The target is a polynucleotide kinase (PNKP) phosphatase domain-containing protein.

Target sequence: MIAIKQKNVVIFDLDGTLAIIDERKKLAKWESNKKAMDWDVFFHPDNIKLDKPNPPVIKCAQMFHEQGFRVIIFSGRNDINFKETKEWLSEHNVPYDLLVCRPDKFKEESWPVADGNPATPAMRFMPDEILKKAMLDTFVNKDNVFCVFDDRKKVVDMWRQEGLTCFEVDEAHF

Starting minibinder: EFEEELRRRSEQRRRTAEFLIAYFENEIKNGDDKVSEELKPLLESLREAYRATDADDPDLDDLIGDARSFIDEL

A model of the two together, with the target as the first chain:
Amino acid sequence: MIAIKQKNVVIFDLDGTLAIIDERKKLAKWESNKKAMDWDVFFHPDNIKLDKPNPPVIKCAQMFHEQGFRVIIFSGRNDINFKETKEWLSEHNVPYDLLVCRPDKFKEESWPVADGNPATPAMRFMPDEILKKAMLDTFVNKDNVFCVFDDRKKVVDMWRQEGLTCFEVDEAHF
Amino acid sequence: EFEEELRRRSEQRRRTAEFLIAYFENEIKNGDDKVSEELKPLLESLREAYRATDADDPDLDDLIGDARSFIDEL
């Protein structure tokens, strides 16, 4: 008997989709006297707790998960805050079966970087639409994806170019 | 054109390995202890295959397939 997988995967973005990140952004801009985003502050594990839940999107994740869907979260957050992100998801009752975050870097002492390019700058600064495409290619059979939730226009366009149904989320502001 | 497609597949394969290695390292660091014990041998194999100067795509492909199967069962 051949096992046939059904469309049973739903993908959620985190920042701006499941989480409202306005306070973390304000802190990261305030700490930078140059009006630029201070990415070390933005990704700092201690600052994850500033994020508020986005109840309508979380409810969708809960409803899909209760119905037996595999819920996957693909996040552009730097994985230095992976533990704190998992704690945030648990605190706000966000169910998931897989969480993938942006790799911070390859440690140069651990392995060589292909073609001499440092992996840290490429992965750390990879644009979100390219990052999410790589996550899709790596962690999911695209044929099993029922739908996707994401708030970034370039990323939504990428999901739709891959042939996936994507619900574009308006970021809630409080 | 055929040679260019082979290059694209090789580059994609190596990028896939990079994401899997990064994911497994993070799960070992921050994940469930039971899952971490199952991940360690696979991670070491992936890192060795990724670093091999004469790595043929078949060896890395097999390890990627093993990694994906593991992830699907989580």

All structures here are models of the target–binder complex, and every binding outcome is a prediction drawn from them, not a measurement.

The first mutant combines p.Thr16Asp, p.Asn26His and p.Ile71Asp. In the binder's first helix, Thr16 rests on target Thr138 and Asn26 on target Asp79 and Phe82; in its third, Ile71 lies against target Leu98 and Phe139. Predicted affinity decreases sharply. The mutant cannot be placed reliably on the target. Burying aspartate against hydrophobic side chains is a plausible cause.

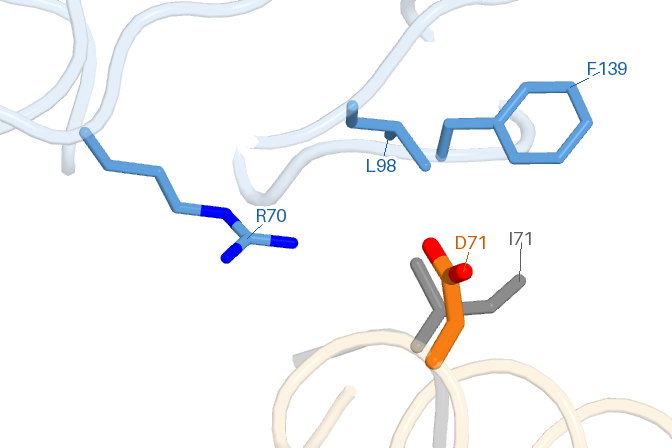
Binder p.Ile71Asp, overlaid on the earlier pose, near target Arg70, Leu98 and Phe139, with the old side chain gray, the new one orange and target residues blue. Each close-up shows one of several predicted models, with close polar atoms joined by dashes; a bond that most other predictions lack is treated as absent in the text.

Next come p.Arg14Asp, p.Phe19Ala and p.Glu25Ser, all in helix 1. Binder Arg14 and Glu25 only graze the target, while Phe19 sits among target Pro103, Met123, Leu131, Ala134 and Thr138. The predicted effect is strongly negative. The pose shifts, Asp14 and Ser25 make no lasting contact, and Ala19 reaches only target Thr138 and Phe139. A methyl group probably cannot fill the ring's hydrophobic pocket.

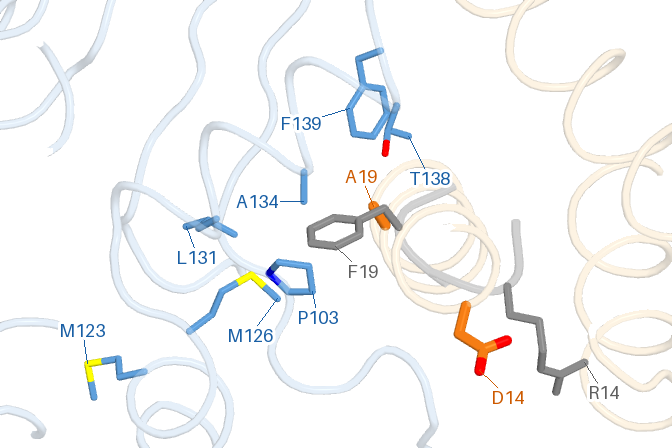
Binder p.Phe19Ala and p.Arg14Asp, with target Pro103, Met123, Leu131 and Ala134.

Another mutant carries p.Phe19Thr, p.Leu20Trp and p.Ile21Trp. Beside the pocket-bound Phe19, binder Leu20 touches target Thr138 and Phe139, and Ile21 touches target Trp111. The combination is computed to be highly unfavorable. No dependable pose emerges, so the cause is uncertain: threonine may underfill the pocket, or the tryptophans may crowd the interface.

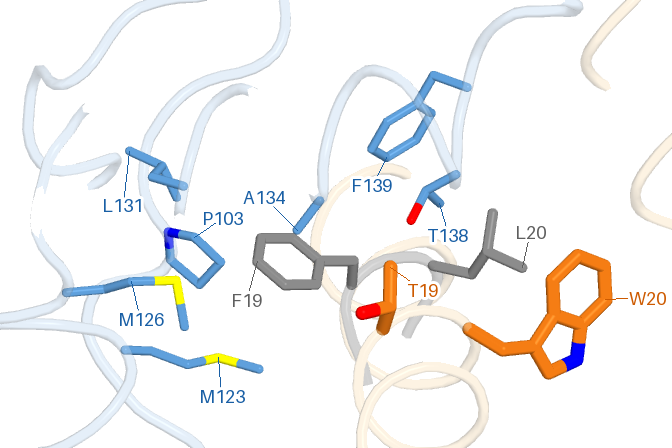
Binder p.Phe19Thr and p.Leu20Trp, overlaid on the earlier pose, near target Pro103, Met123, Thr138 and Phe139.

The mutations p.Arg15Ile, p.Glu18Arg and p.Asp72Ile follow. Binder Arg15 brushes target Met126, Glu18 leans on target Phe106 and Met123, and Asp72 skims target Arg70. Predicted affinity increases, and this mutant becomes the running best. Arg18 keeps the old contacts, adding a salt bridge to target Glu109 and a hydrogen bond to the target's Ser110 backbone. Ile15 meets target Trp111 and Pro112, and Ile72 meets target Val140. Complementary charge and added hydrophobic contact may both contribute.

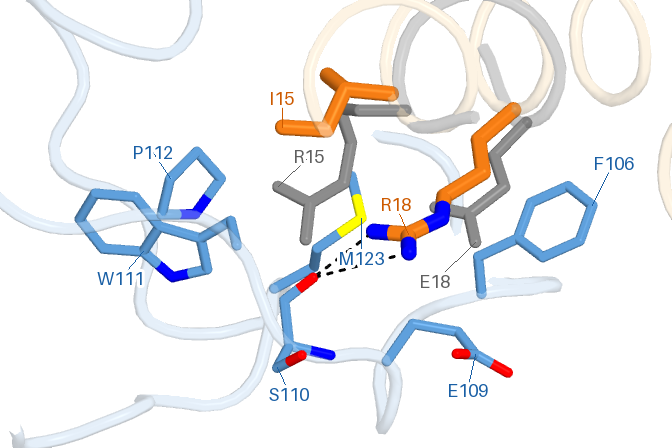
Binder p.Glu18Arg and p.Arg15Ile, with the old binder overlaid on the new pose, near target Phe106, Glu109, Ser110, Trp111 and Pro112.

In helix 3, p.Arg68Thr is paired with p.Ile71Tyr. Binder Arg68 hydrogen-bonds to the target backbone at Asp137, Thr138 and Val140. Ile71, besides its hydrophobic contacts, bonds through its backbone to target Arg70. The predicted effect is negative and large. The pose moves, Thr68 loses hold of the target, and Tyr71 retains only target Phe139. Threonine is likely too short to replace arginine, and tyrosine may be too bulky.

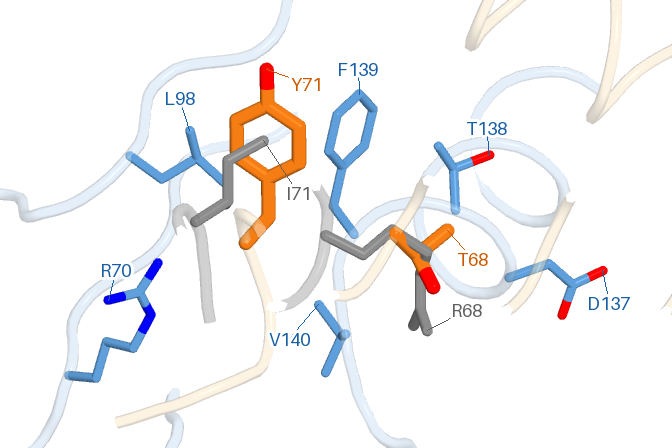
Binder p.Ile71Tyr and p.Arg68Thr, with target Arg70, Leu98, Asp137, Thr138, Phe139 and Val140.

The next mutant has p.Asn30Tyr and p.Leu74Gln. Binder Asn30, in helix 1, lightly touches target Phe82 and Lys83, and the terminal Leu74 grazes target Arg70. This pair is computed to be favorable and is carried forward in the running best. Tyr30 settles against target Phe82 and Lys83, while Gln74 stays marginal. The ring's broader surface is the likelier explanation, though neither mutation is tested alone.

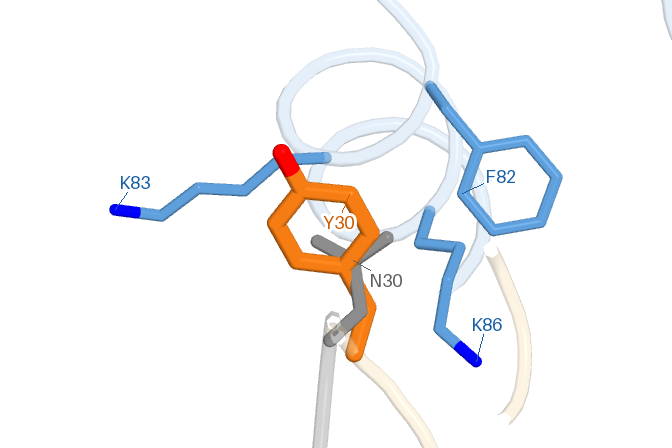
Binder p.Asn30Tyr, with target Phe82, Lys83 and Lys86.

Then p.Ile21Met, p.Tyr23Ala and p.Arg68Leu are applied together. Binder Ile21 now touches target Phe106, Tyr23 covers target Leu98 and Phe139, and Arg68 bonds to the target backbone. Predicted affinity decreases steeply. Met21 keeps its contact, but Ala23 and binder Ile71 both lose target Leu98, and Leu68 touches target Thr138 without hydrogen bonding. Both the missing ring and the missing bonds probably matter.

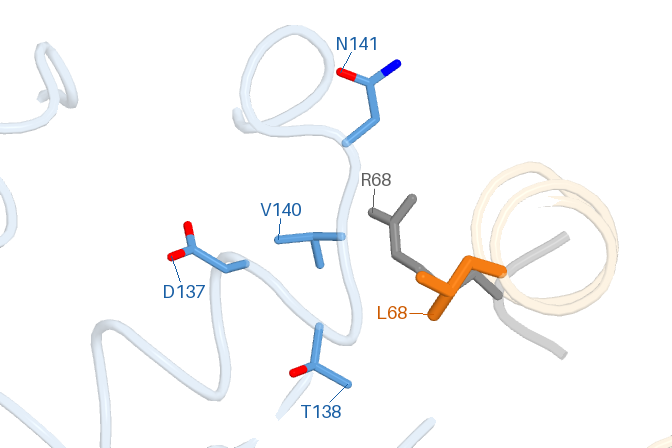
Binder p.Arg68Leu, with target Asp137, Thr138, Val140 and Asn141.

With p.Tyr23Lys and p.Tyr30Asp, charges replace the binder rings lying on target Leu98 and Phe139 and on target Phe82 and Lys83, respectively. The predicted effect is negative. Lys23 keeps target Phe139 and bonds to the target's Leu99 backbone but gives up Leu98. Asp30 only skims target Phe82 and Lys86. The new hydrogen bond apparently does not repay the lost aromatic packing.

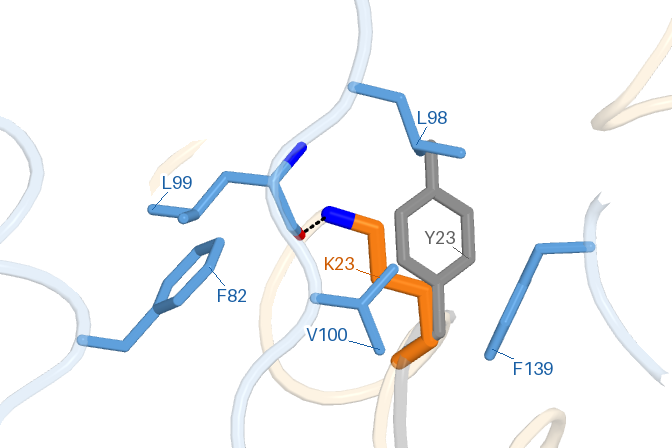
Binder p.Tyr23Lys, with target Phe82, Leu98, Leu99, Val100 and Phe139.

The pair p.Tyr23Phe and p.Asp59Gly removes the hydroxyl from the binder ring on target Leu98 and Phe139 and alters a helix 3 residue with no stable target contact. Predicted affinity is essentially unchanged, so the running best stands. Phe23 keeps both partners and adds target Val100, while Gly59 stays uninvolved. The hydroxyl seems dispensable.

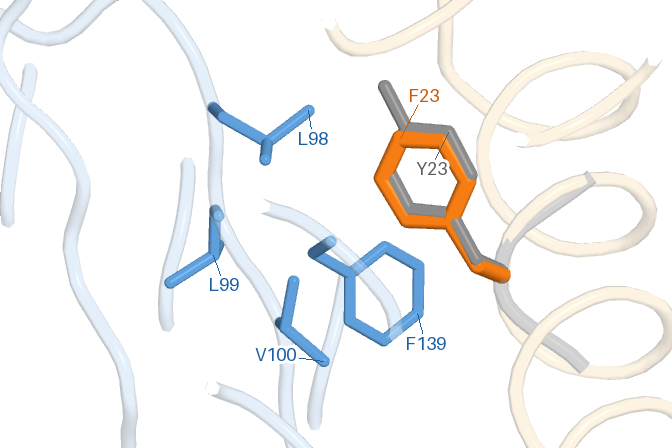
Binder p.Tyr23Phe, with target Leu98, Val100 and Phe139.

Next are p.Thr16Ser, p.Pro58Ala and p.Ala67Ser. Binder Thr16 rests on target Thr138, whereas Pro58 and Ala67, in helix 3, do not engage the target. The predicted effect is neutral, and none is kept. Ser16 preserves the contact and adds a hydrogen bond to target Thr138, and the others remain uninvolved. Either small hydroxyl side chain appears to serve at position 16.

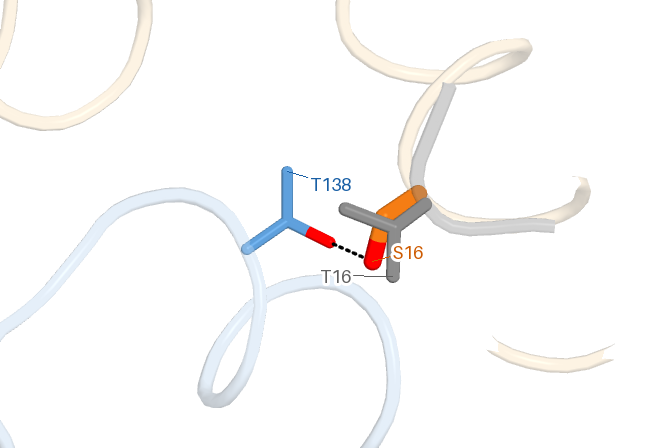
Binder p.Thr16Ser, with target Thr138.

The mutation p.Thr16Ser recurs with p.Arg18Gln and p.Phe19Leu. Binder Thr16 touches target Thr138, Arg18 pairs with target Glu109, and Phe19 fills its pocket, now also lined by target Met135 and Phe139. The mutant is computed to be about as favorable as the running best, which stays. Ser16 again bonds to target Thr138, and Gln18 trades the salt bridge for a hydrogen bond to target Glu109. Leu19 loses target Met123 and Leu131 but keeps the rest, suggesting that a branched hydrophobe can suffice.

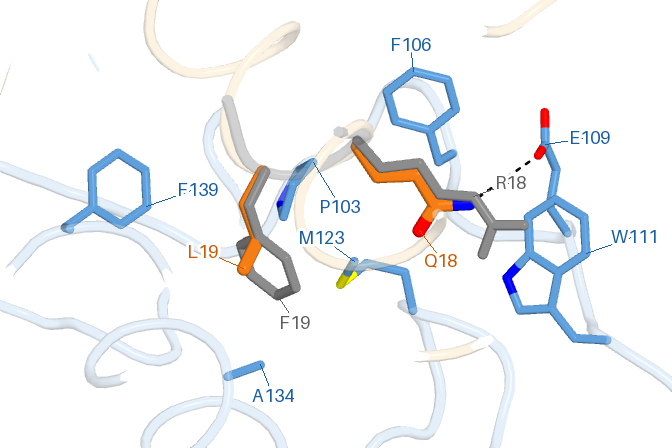
Binder p.Phe19Leu and p.Arg18Gln, with target Pro103, Phe106, Glu109, Ala134 and Phe139.

Another mutant joins p.Phe19Tyr, p.Tyr30Phe and p.Arg68Lys, altering the binder's pocket ring, its ring on target Phe82 and Lys83, and its link to the target backbone. Predicted affinity decreases greatly. Phe30 keeps its contacts, Tyr19 loses target Met135, and Lys68 hydrogen-bonds only to target Asp137. The pocket may resist a hydroxyl, and lysine's amine probably cannot span the backbone as arginine's guanidinium does.

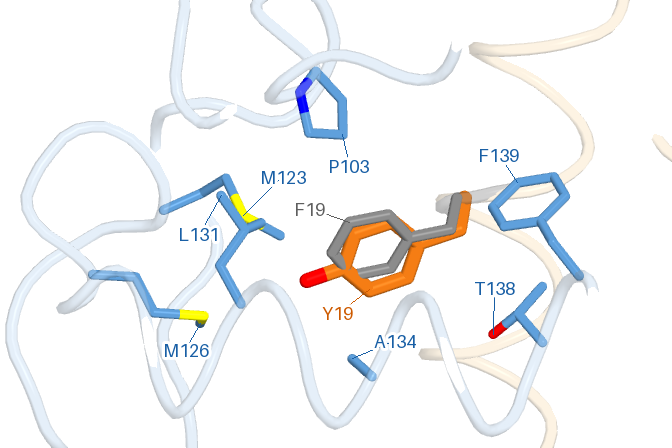
Binder p.Phe19Tyr, with target Pro103, Met123, Leu131, Ala134 and Phe139.

Now p.Tyr23Phe accompanies p.Pro41Arg. Binder Tyr23 covers target Leu98 and Phe139, while Pro41, in helix 2, has no steady partner on the target. The predicted effect is negligible, and the running best is retained. Phe23 again adds target Val100 and Arg41 finds no partner, supporting the idea that either ring suits position 23.

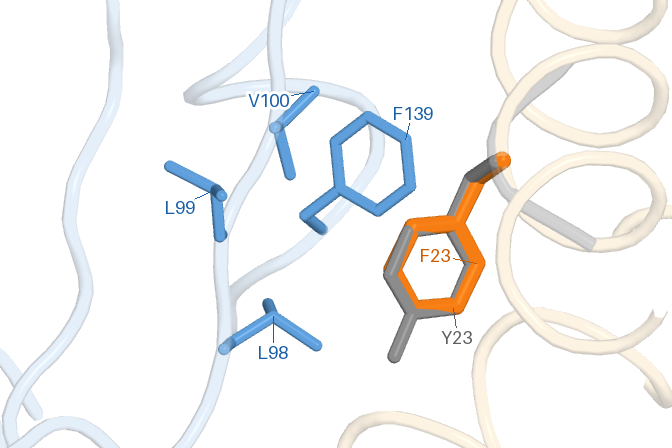
Binder p.Tyr23Phe, with target Leu98, Leu99, Val100 and Phe139.

The following mutant bears p.Phe19Met, p.Glu27Tyr and p.Ile71Gln. Binder Phe19 occupies the pocket, Glu27 brushes target Phe82, and Ile71 lies on target Leu98 and Phe139. The set is computed to be very unfavorable. Met19 loses target Met123, Leu131, Ala134 and Met135, and Tyr27 makes no stable contact. Gln71 keeps its neighbors and hydrogen-bonds to target Arg70 and the Phe139 backbone. Poor pocket filling and a polar amide on a hydrophobic patch are both plausible causes.

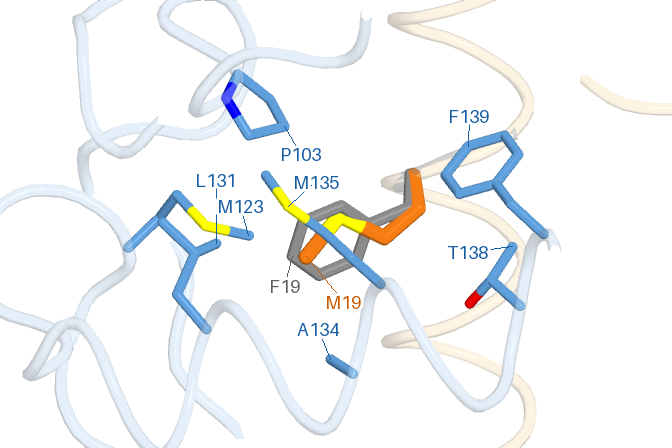
Binder p.Phe19Met, with target Pro103, Met123, Leu131, Ala134, Met135 and Phe139.

In helix 2, p.Ser36Leu comes with p.Arg47Gln. Binder Ser36 does not engage the target, and Arg47 sits near the like-charged target Lys105. Predicted affinity holds about level, leaving the running best in place. Leu36 gains no contact, and Gln47 merely grazes target Lys105. Any repulsion there was probably weak.

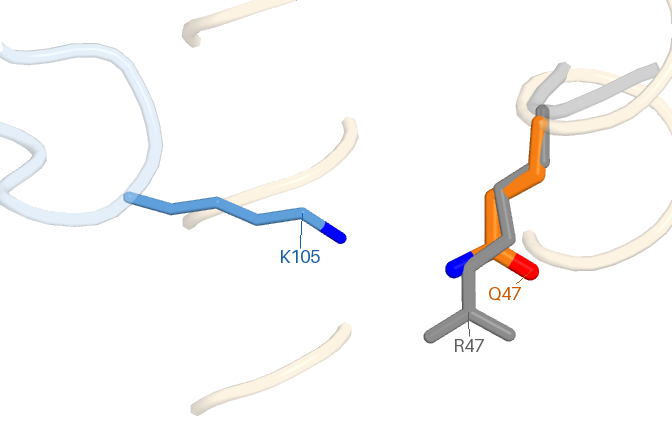
Binder p.Arg47Gln, with target Lys105.

The overall best design carries p.Arg15Ile, p.Glu18Arg, p.Asn30Tyr, p.Asp72Ile and p.Leu74Gln. Its modeled interface is confident, and its predicted affinity increases greatly over the start.

Final sequence: EFEEELRRRSEQRRITARFLIAYFENEIKYGDDKVSEELKPLLESLREAYRATDADDPDLDDLIGDARSFIIEQ

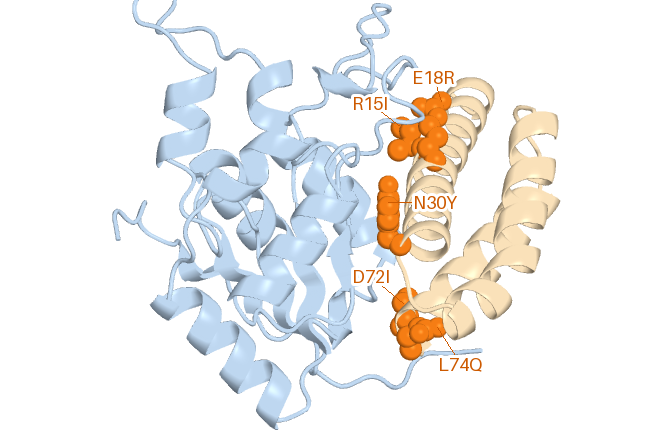
The final complex, with the target pale blue, the binder pale orange and side chains that differ from the start as orange spheres.

The predictions favor a hydrophobic interface built on binder helices 1 and 3, although grouped mutations leave each position's role an inference. Binder position 19 suits phenylalanine, or perhaps leucine, in the pocket around target Pro103, Ala134 and Met135. Tyrosine or phenylalanine at 23 and isoleucine at 71 cover target Leu98 and Phe139, while arginine at 68 grips the target backbone at Asp137, Thr138 and Val140.

Around this core, the models favor arginine or possibly glutamine at binder position 18 for target Glu109, tyrosine at 30 for target Phe82 and Lys83, and isoleucines at 15 and 72 for target Pro112 and Val140. They argue against small or polar residues at 19, against charge or lost bulk at 23, and against replacing Arg68 or Ile71. Mutations away from the interface bring no predicted gain.